A nanobody against an archaeal HTH hxlR-type protein

Target, an HTH hxlR-type domain-containing protein from Archaea: MVVAGNQVGANYLSKLTPVDQDITKEQSEECHLLHSAWNDLTKVWTLPVIHALSLKQPARFNELKRRIQNISATSLAERLNELDQRKVVERKVYPETPPRVEYALTKKGMELSEILGSLAEWVMKWDKTSNGTARANDEKVRAAVRSK

Starting binder, a nanobody (VHH): QVQLQESGGGLVAAGGSLRLSCAASGNTFEYLSMGWYRQAPGKERELVASIGATGRTNYADSVKGRFTISRDNAKNTVYLAMASLKPEDTAVYYCAAGPAFLGPLRARLPGAWDYWGQGTQVTVSS

Backbone model:
Amino acid sequence: MVVAGNQVGANYLSKLTPVDQDITKEQSEECHLLHSAWNDLTKVWTLPVIHALSLKQPARFNELKRRIQNISATSLAERLNELDQRKVVERKVYPETPPRVEYALTKKGMELSEILGSLAEWVMKWDKTSNGTARANDEKVRAAVRSK
Amino acid sequence: QVQLQESGGGLVAAGGSLRLSCAASGNTFEYLSMGWYRQAPGKERELVASIGATGRTNYADSVKGRFTISRDNAKNTVYLAMASLKPEDTAVYYCAAGPAFLGPLRARLPGAWDYWGQGTQVTVSS
């Protein structure tokens, strides 16, 4: 008898033999969490926004827009709002006239940016076609940030 | 922007210890990676150690086990504790600051760092 989703799911799985199960409920929940995070992180502009903040923060909206080539104001605003809702970015409002708004990575966002930086290191280690190109390109972007 | 000032250098006998400090101006220290570079006469600057904004550290092979980098965000200061010093550690030591995270490959590139101190001399006598 189906009574509740969680209770029905648990009872159904516990009646299956181990040979008949490919994954457990815990593994299924892990897959859903990872899939959701993956969809969010791979949305266009999301990783570039996190990376741009990691280079120099806190930052104002137009500073970030300038750091990310070809991003529209609408796309940047959407990504910042999404990242704020997920607690990756925080929006800081200073009571000035007009109000000054800045963005920074939270502790969660800083940890995520480290993971992304480690991915970049892995790519540089294994991508022989880039030789020094990826590092040089990244340094050019950083030089542009420093000059502002 | 960010200004960096090193202190704690000096003359020390081989086997001795020193602790370098680097104070950063402004209110953005918590968002920065910090690093120590050194340059001996006639040689290129080389990374000694780095510490990310979240505290992750990297060390040059030549100093592992002897040097410890640390940071105190409340004091806007990064430290380099140097032990078991050798004459080849003699150099001008520079503090550097940059993006929140620089991995081992990027941290070794001086161009990856946005701000530099003026340096402090460390001399290890035999």

The site was largely helical. On the target, S54 and L55 adjoined a loop carrying K56, Q57 and P58, near the strand residues K92 and A104. A helical stretch from M110 to M124 mixed nonpolar side chains with the acidic E111, E114 and E121, and another presented D138, V141, R142, V145 and R146. The starting binder approached through Y31 in CDR1, T54 in CDR2 and much of CDR3. Numbering is sequential along each chain and follows no antibody scheme.

Nothing here was measured experimentally; all structures and binding effects are computational predictions. Each step mutated the current lead, the best design up to that point, and was compared with it.

Step 1. According to the prediction, the Y115W variant bound the target about as well as the starting design. Binder Y115, in CDR3, had only grazed target K56, and the larger tryptophan found no lasting contact. The position apparently lay too far out for extra aromatic surface to matter. The starting design remained the current lead.

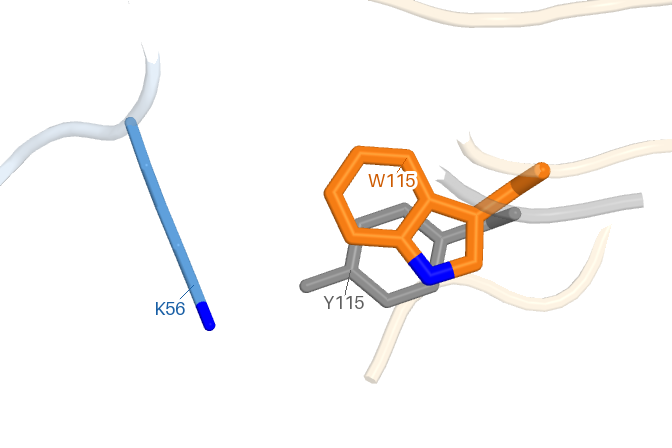
Y115W beside target K56, with the old side chain in gray, the new one in orange and target residues in blue. Only one of the repeated predictions is pictured each time, with dashes for its possible hydrogen bonds; the text follows the consensus of the predictions, so the two can differ.

Step 2. The T54I/R56S form of the binder was predicted to grip the target more tightly. In CDR2, isoleucine kept the threonine's contacts with target M110, E111 and E114 but gave up its hydrogen bond to E114. Serine at binder position 56 formed its own hydrogen bond to E114, which the arginine had only brushed. The pair may have divided the work well, one side chain covering nonpolar surface and the other satisfying the carboxylate, although neither was tested alone. This variant became the current lead.

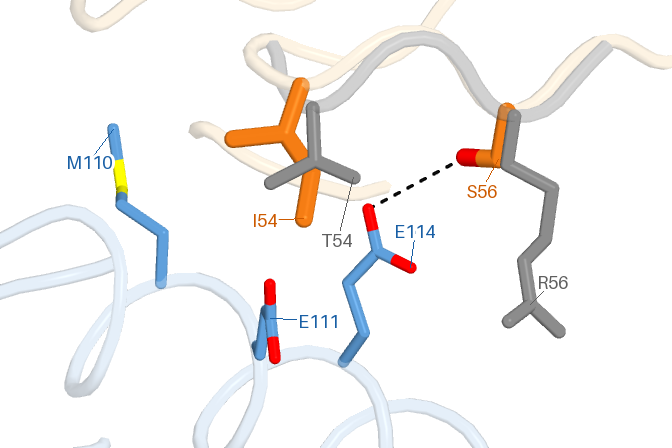
T54I/R56S with target M110, E111 and E114.

Step 3. Under Y31N, the modelled interface became far weaker. Binder Y31 had rested against target Q57, P58 and A104 while hydrogen bonding to K92; with asparagine, the binder could not be placed reliably. Asparagine can form hydrogen bonds, but it lacks the reach and broad ring that probably let tyrosine serve all these neighbors together. Tyrosine was retained.

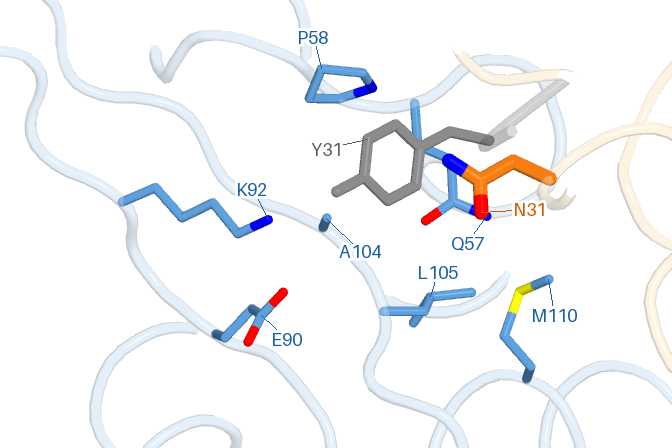
Y31N with target Q57, P58, K92, A104 and their neighbors.

Step 4. The P99L variant was predicted to bind far worse than the current lead. Binder P99, early in CDR3, had lain against target L55, and the leucine variant had no dependable binding geometry. Since leucine is also nonpolar, the loss suggested a need for proline's compact shape or its restraint of the backbone. The mutation was dropped.

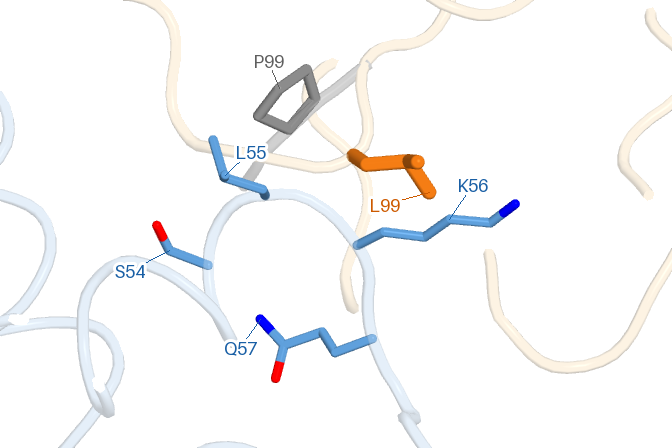
P99L, laid onto the earlier design's pose, with target S54, L55, K56 and Q57.

Step 5. The P104N/L105D form had a looser computed grip on the target. Binder position 104 made only glancing contact with target E121, as either proline or asparagine. Binder L105 had contacted target E121, M124 and K125 and made a backbone hydrogen bond to E121, whereas aspartate scarcely reached E121. Binder A100 also lost contact with target M110. The larger local change was at 105, but the pair alone could not assign the cause. Neither mutation was kept.

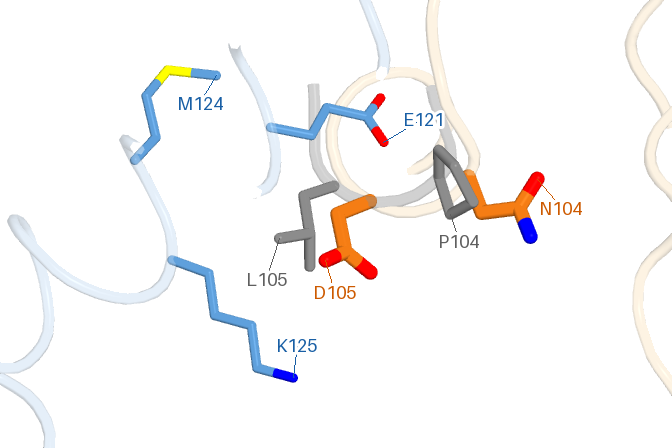
P104N/L105D with target E121, M124 and K125.

Step 6. Under I54S/A100P, the predicted interface weakened sharply. Binder I54 had covered target M110, E111 and E114, while binder A100 had touched target M110 and S54 and shared a backbone-to-backbone hydrogen bond with the latter. The variant's placement was too uncertain for new contacts to be read. Serine offers less nonpolar surface, and proline both lacks an amide hydrogen and restricts the backbone, so either could have been responsible. The current lead stood.

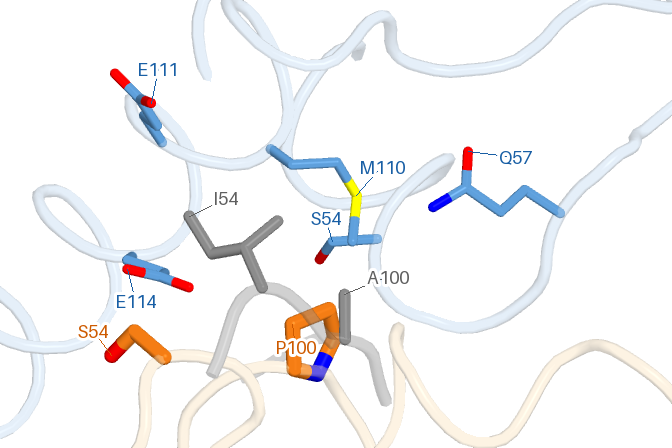
I54S/A100P with target S54, Q57, M110, E111 and E114.

Step 7. According to the prediction, L105D alone bound worse than the current lead. The binder leucine's packing and backbone hydrogen bond gave way to a carboxylate close to that of target E121. Lost nonpolar contact and charge repulsion were the likely reasons. This mutation was thus sufficient for a loss like that in step 5, and leucine stayed.

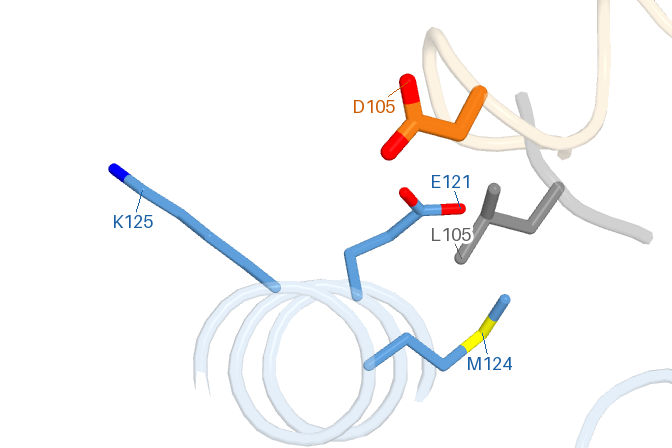
L105D with target E121, M124 and K125.

Step 8. The S56M form was expected to hold the target less tightly. Methionine lay against target E114 but did not replace the hydrogen bond made by binder S56. A small hydroxyl side chain seemed a better partner for this carboxylate than a long nonpolar one, and serine was retained.

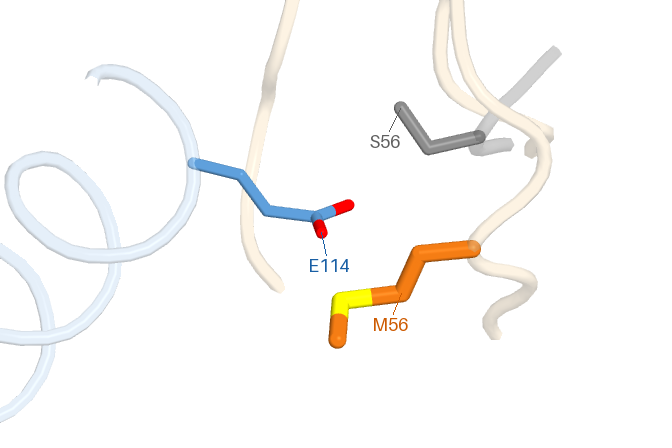
S56M beside target E114.

Step 9. Under Y31R/A53S, the computed interface became much weaker. Binder A53 had been only at the fringe of target M110, whereas Y31 had engaged target Q57, P58, A104 and K92. No trustworthy arrangement of the complex emerged. Losing the ring and bringing a positive charge toward K92 offered a plausible explanation, consistent with step 3, although A53S could not be excluded. Both mutations were discarded.

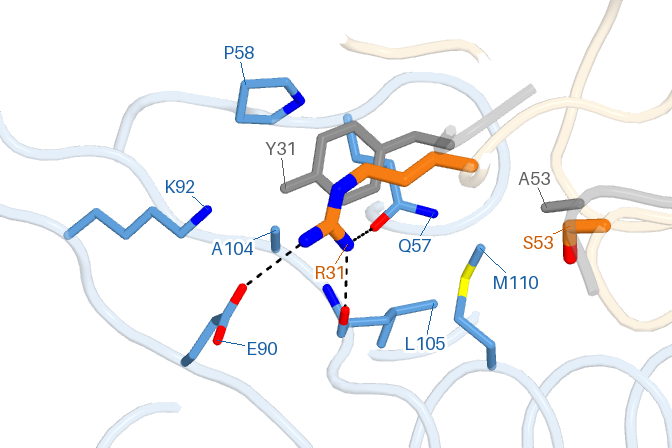
Y31R/A53S with target Q57, P58, K92, A104, M110 and their neighbors.

Step 10. The E30R/A100V variant was predicted to bind much as the current lead did. Binder E30 had skimmed target M110, and arginine brought a like charge near target K92. Valine at binder position 100 preserved alanine's contacts with target S54 and M110, including the backbone hydrogen bond. A slightly larger nonpolar residue therefore appeared to fit, though opposing effects of the mutations might have cancelled. The current lead was unchanged.

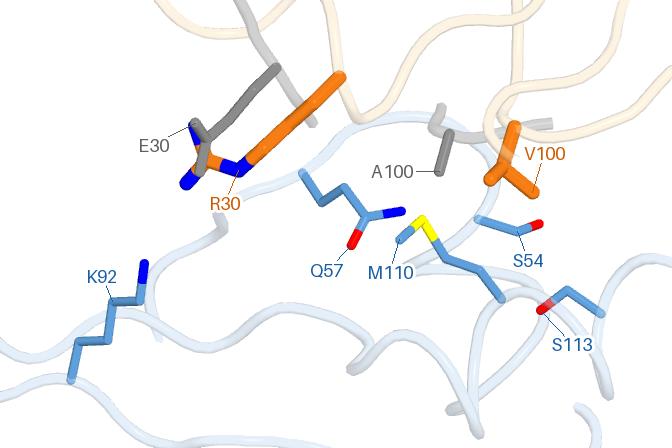
E30R/A100V with target S54, Q57, K92, M110 and S113.

Step 11. The P99F form gripped the target far less tightly in the prediction. The contact between binder P99 and target L55 gave way to an unresolved binding geometry. An aromatic ring had now fared as poorly as leucine, strengthening the inference that shape or backbone restraint mattered more here than nonpolar bulk. Proline stayed.

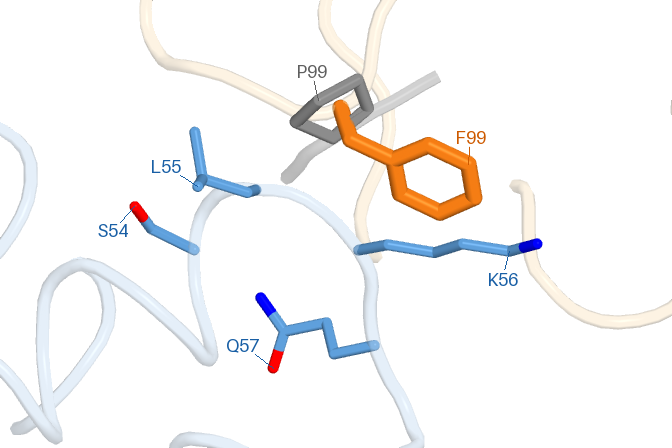
P99F with target S54, L55, K56 and Q57.

Step 12. Under G103L/R106K, the modelled interface became weaker. Leucine at binder position 103 reached target G117 and A120 but lost the glycine's backbone hydrogen bond to target E121. Binder R106 had contacted M124 and held E121 through a salt bridge and a backbone hydrogen bond; lysine kept no persistent contact. Binder L105 also lost its hydrogen bond to E121 and its contact with K125, and binder A100 left target M110. This stretch of CDR3 seemed to have been unseated, and the pair was not kept.

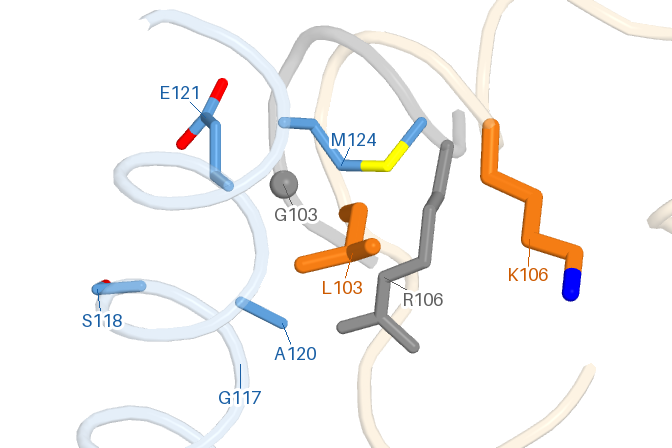
G103L/R106K with target G117, S118, A120, E121 and M124.

Step 13. According to the prediction, R106K alone bound about as well as the current lead. Lysine retained the backbone hydrogen bond to target E121 and the contact with M124, while the salt bridge moved from E121 to target D138. Binder G103 lost its hydrogen bond and binder A100 its contact with target M110, at no evident net cost. This implicated G103L, alone or together with lysine, in step 12, perhaps because the loop needed glycine's small size or flexibility. The current lead stood.

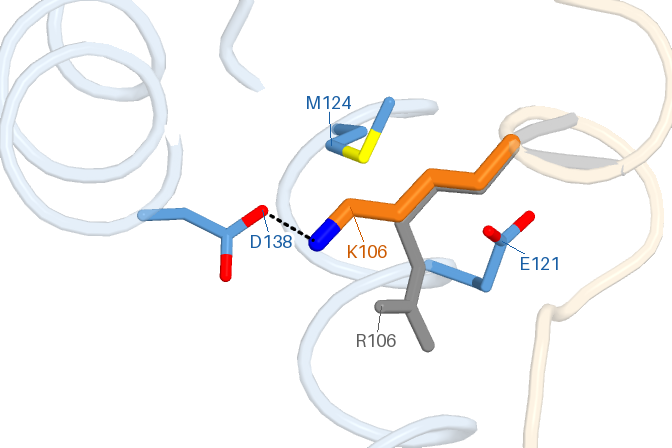
R106K, with the old binder laid onto the new pose, beside target E121, M124 and D138.

Step 14. The F101W/Y115T form was predicted to grip the target about as tightly as the current lead. Binder F101 had lain across target E114 and G117; tryptophan kept only E114. Threonine at binder position 115 lost the faint contact with target K56. Elsewhere, binder P99 gained contact with target R142 and binder D114 formed a salt bridge to it, while binder A100 left target M110. Gains and losses may have balanced, and neither mutation was carried forward.

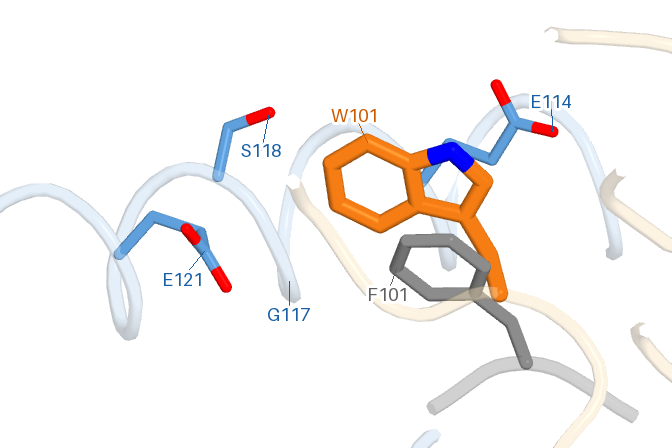
F101W with target E114, G117, S118 and E121.

Step 15. Under R106F, the predicted interface became stronger. Phenylalanine gave up the arginine's salt bridge to target E121 but kept the backbone hydrogen bond and the packing against E121 and M124, and it extended to target A120 and V141. Binder D114 also gained a salt bridge to target R146. Despite the nearby acids, this patch apparently rewarded nonpolar coverage more than the charge of arginine or lysine. The variant became the current lead.

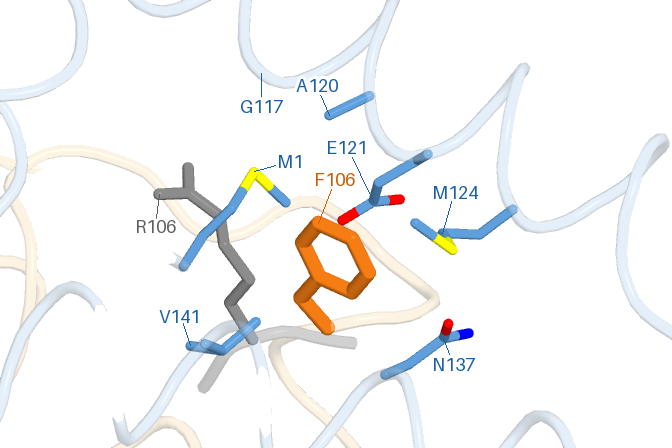
R106F with target A120, E121, M124, V141 and surrounding residues.

Step 16. The I54T/L102A variant was computed to bind far worse than the current lead. Threonine at binder position 54 kept the contacts with target M110, E111 and E114 and regained its hydrogen bond to E114. Alanine at binder position 102 lost the leucine's slight contact with target E121, and binder F101 gained contact with target H51. These changes did not explain so large a loss. Leucine might have supported the loop's shape, but neither mutation was isolated, and both were dropped.

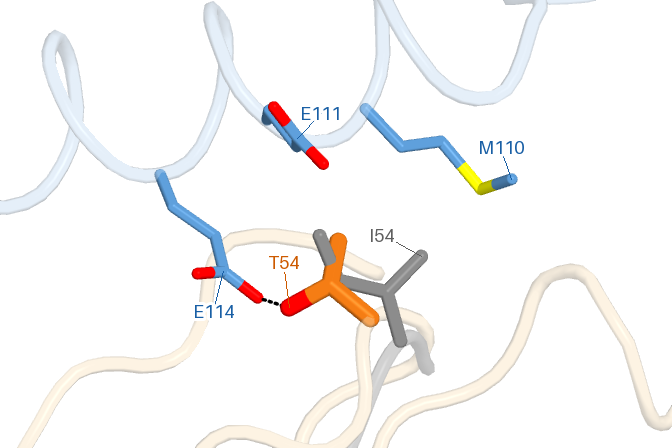
I54T with target M110, E111 and E114.

Step 17. The L109Y/G111E form had a tighter predicted grip on the target. Binder L109 had made no lasting contact in the current lead, whereas tyrosine hydrogen bonded to target D138 and lay against D138, V141 and R142. Binder G111 had only skirted this helix; glutamate rested against target R142 and formed salt bridges with R142 and R146. Binder A112 gained contact with target V145, and binder D114 switched its salt bridge from R146 to target K148. Both new side chains seemed to complement the helix, although their contributions could not be separated. This variant became the current lead.

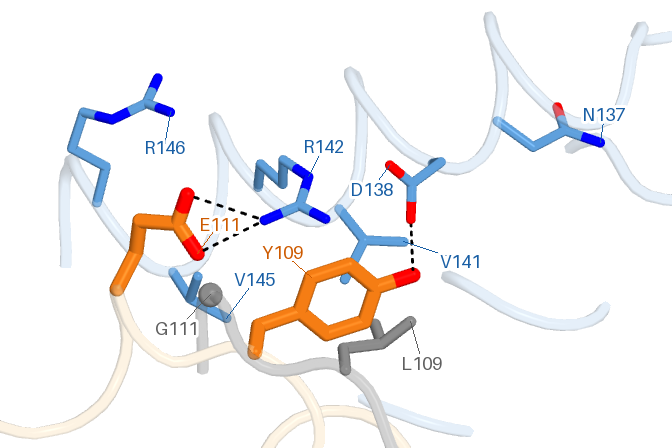
L109Y/G111E with target D138, V141, R142, V145 and R146.

Step 18. Under A53G/F106T, the modelled interface became weaker. Binder position 53 remained marginal to target M110. Threonine at binder position 106 kept the backbone hydrogen bond to target E121, added another hydrogen bond there and still touched M124 and V145, but lost the ring's packing against A120, E121 and V141. Binder Y31 also lost contact with target M110, and binder L105 its packing against E121. Reduced nonpolar coverage would agree with step 15, though A53G may have contributed. Neither mutation was kept.

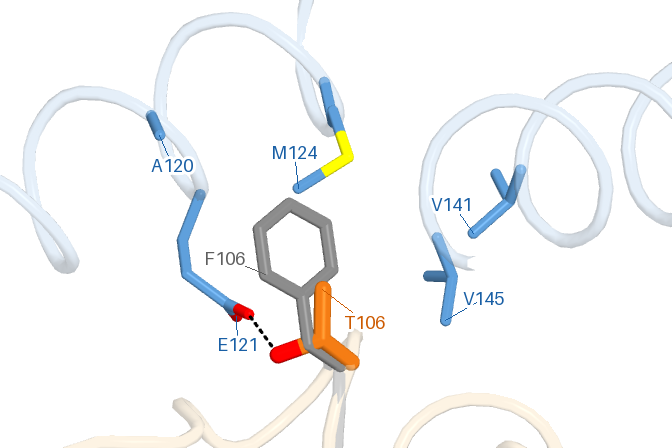
F106T with target A120, E121, M124, V141 and V145.

The best design was the lead from step 17, carrying T54I/R56S/R106F/L109Y/G111E. It was predicted to bind far better than the starting design, with a confidently modelled interface.

Final binder: QVQLQESGGGLVAAGGSLRLSCAASGNTFEYLSMGWYRQAPGKERELVASIGAIGSTNYADSVKGRFTISRDNAKNTVYLAMASLKPEDTAVYYCAAGPAFLGPLFARYPEAWDYWGQGTQVTVSS

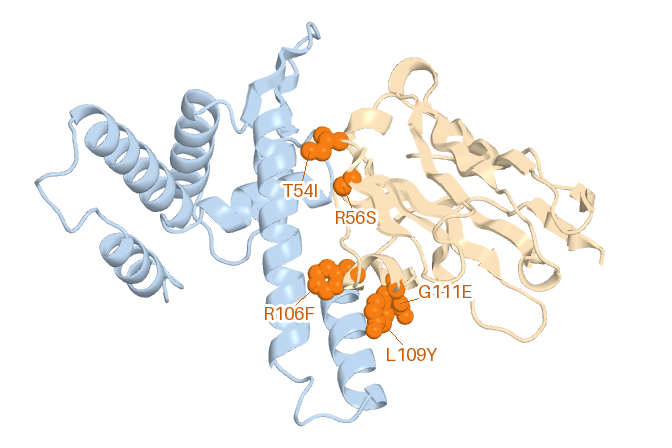
The whole final complex, with the target in pale blue, the binder in pale orange and the side chains that differ from the start as orange spheres.

Against this target, the predictions favored a binder with tyrosine at 31, spanning target Q57, P58 and A104 and hydrogen bonding to K92. In CDR2, they favored nonpolar I54 over target M110 together with a small hydrogen-bonding S56 beside target E114. In CDR3, they favored proline at 99 against target L55, followed by a small residue able to keep the backbone hydrogen bond to target S54. Binder F101 covered target E114 and G117, and the backbones of binder G103, L105 and F106 held target E121. Leucine suited binder position 105, and phenylalanine suited 106, over target A120, M124, V141 and V145. Binder Y109 and E111, favored as a pair, supplied a ring and hydroxyl for target D138 and V141 and a negative charge for target R142 and R146.

The predictions argued against replacing binder Y31 or P99, placing an acid at 105 or exchanging the hydroxyl at 56 for a nonpolar chain. Paired mutations also cast doubt, less directly, on proline at 100, bulk at 103, a shortened side chain at 102 and small polar residues at 54 or 106. Overall, they favored preserving the shape and backbone hydrogen bonds of CDR3, covering the nonpolar patch between the target's helices, and placing negative charge opposite its arginines and away from E121.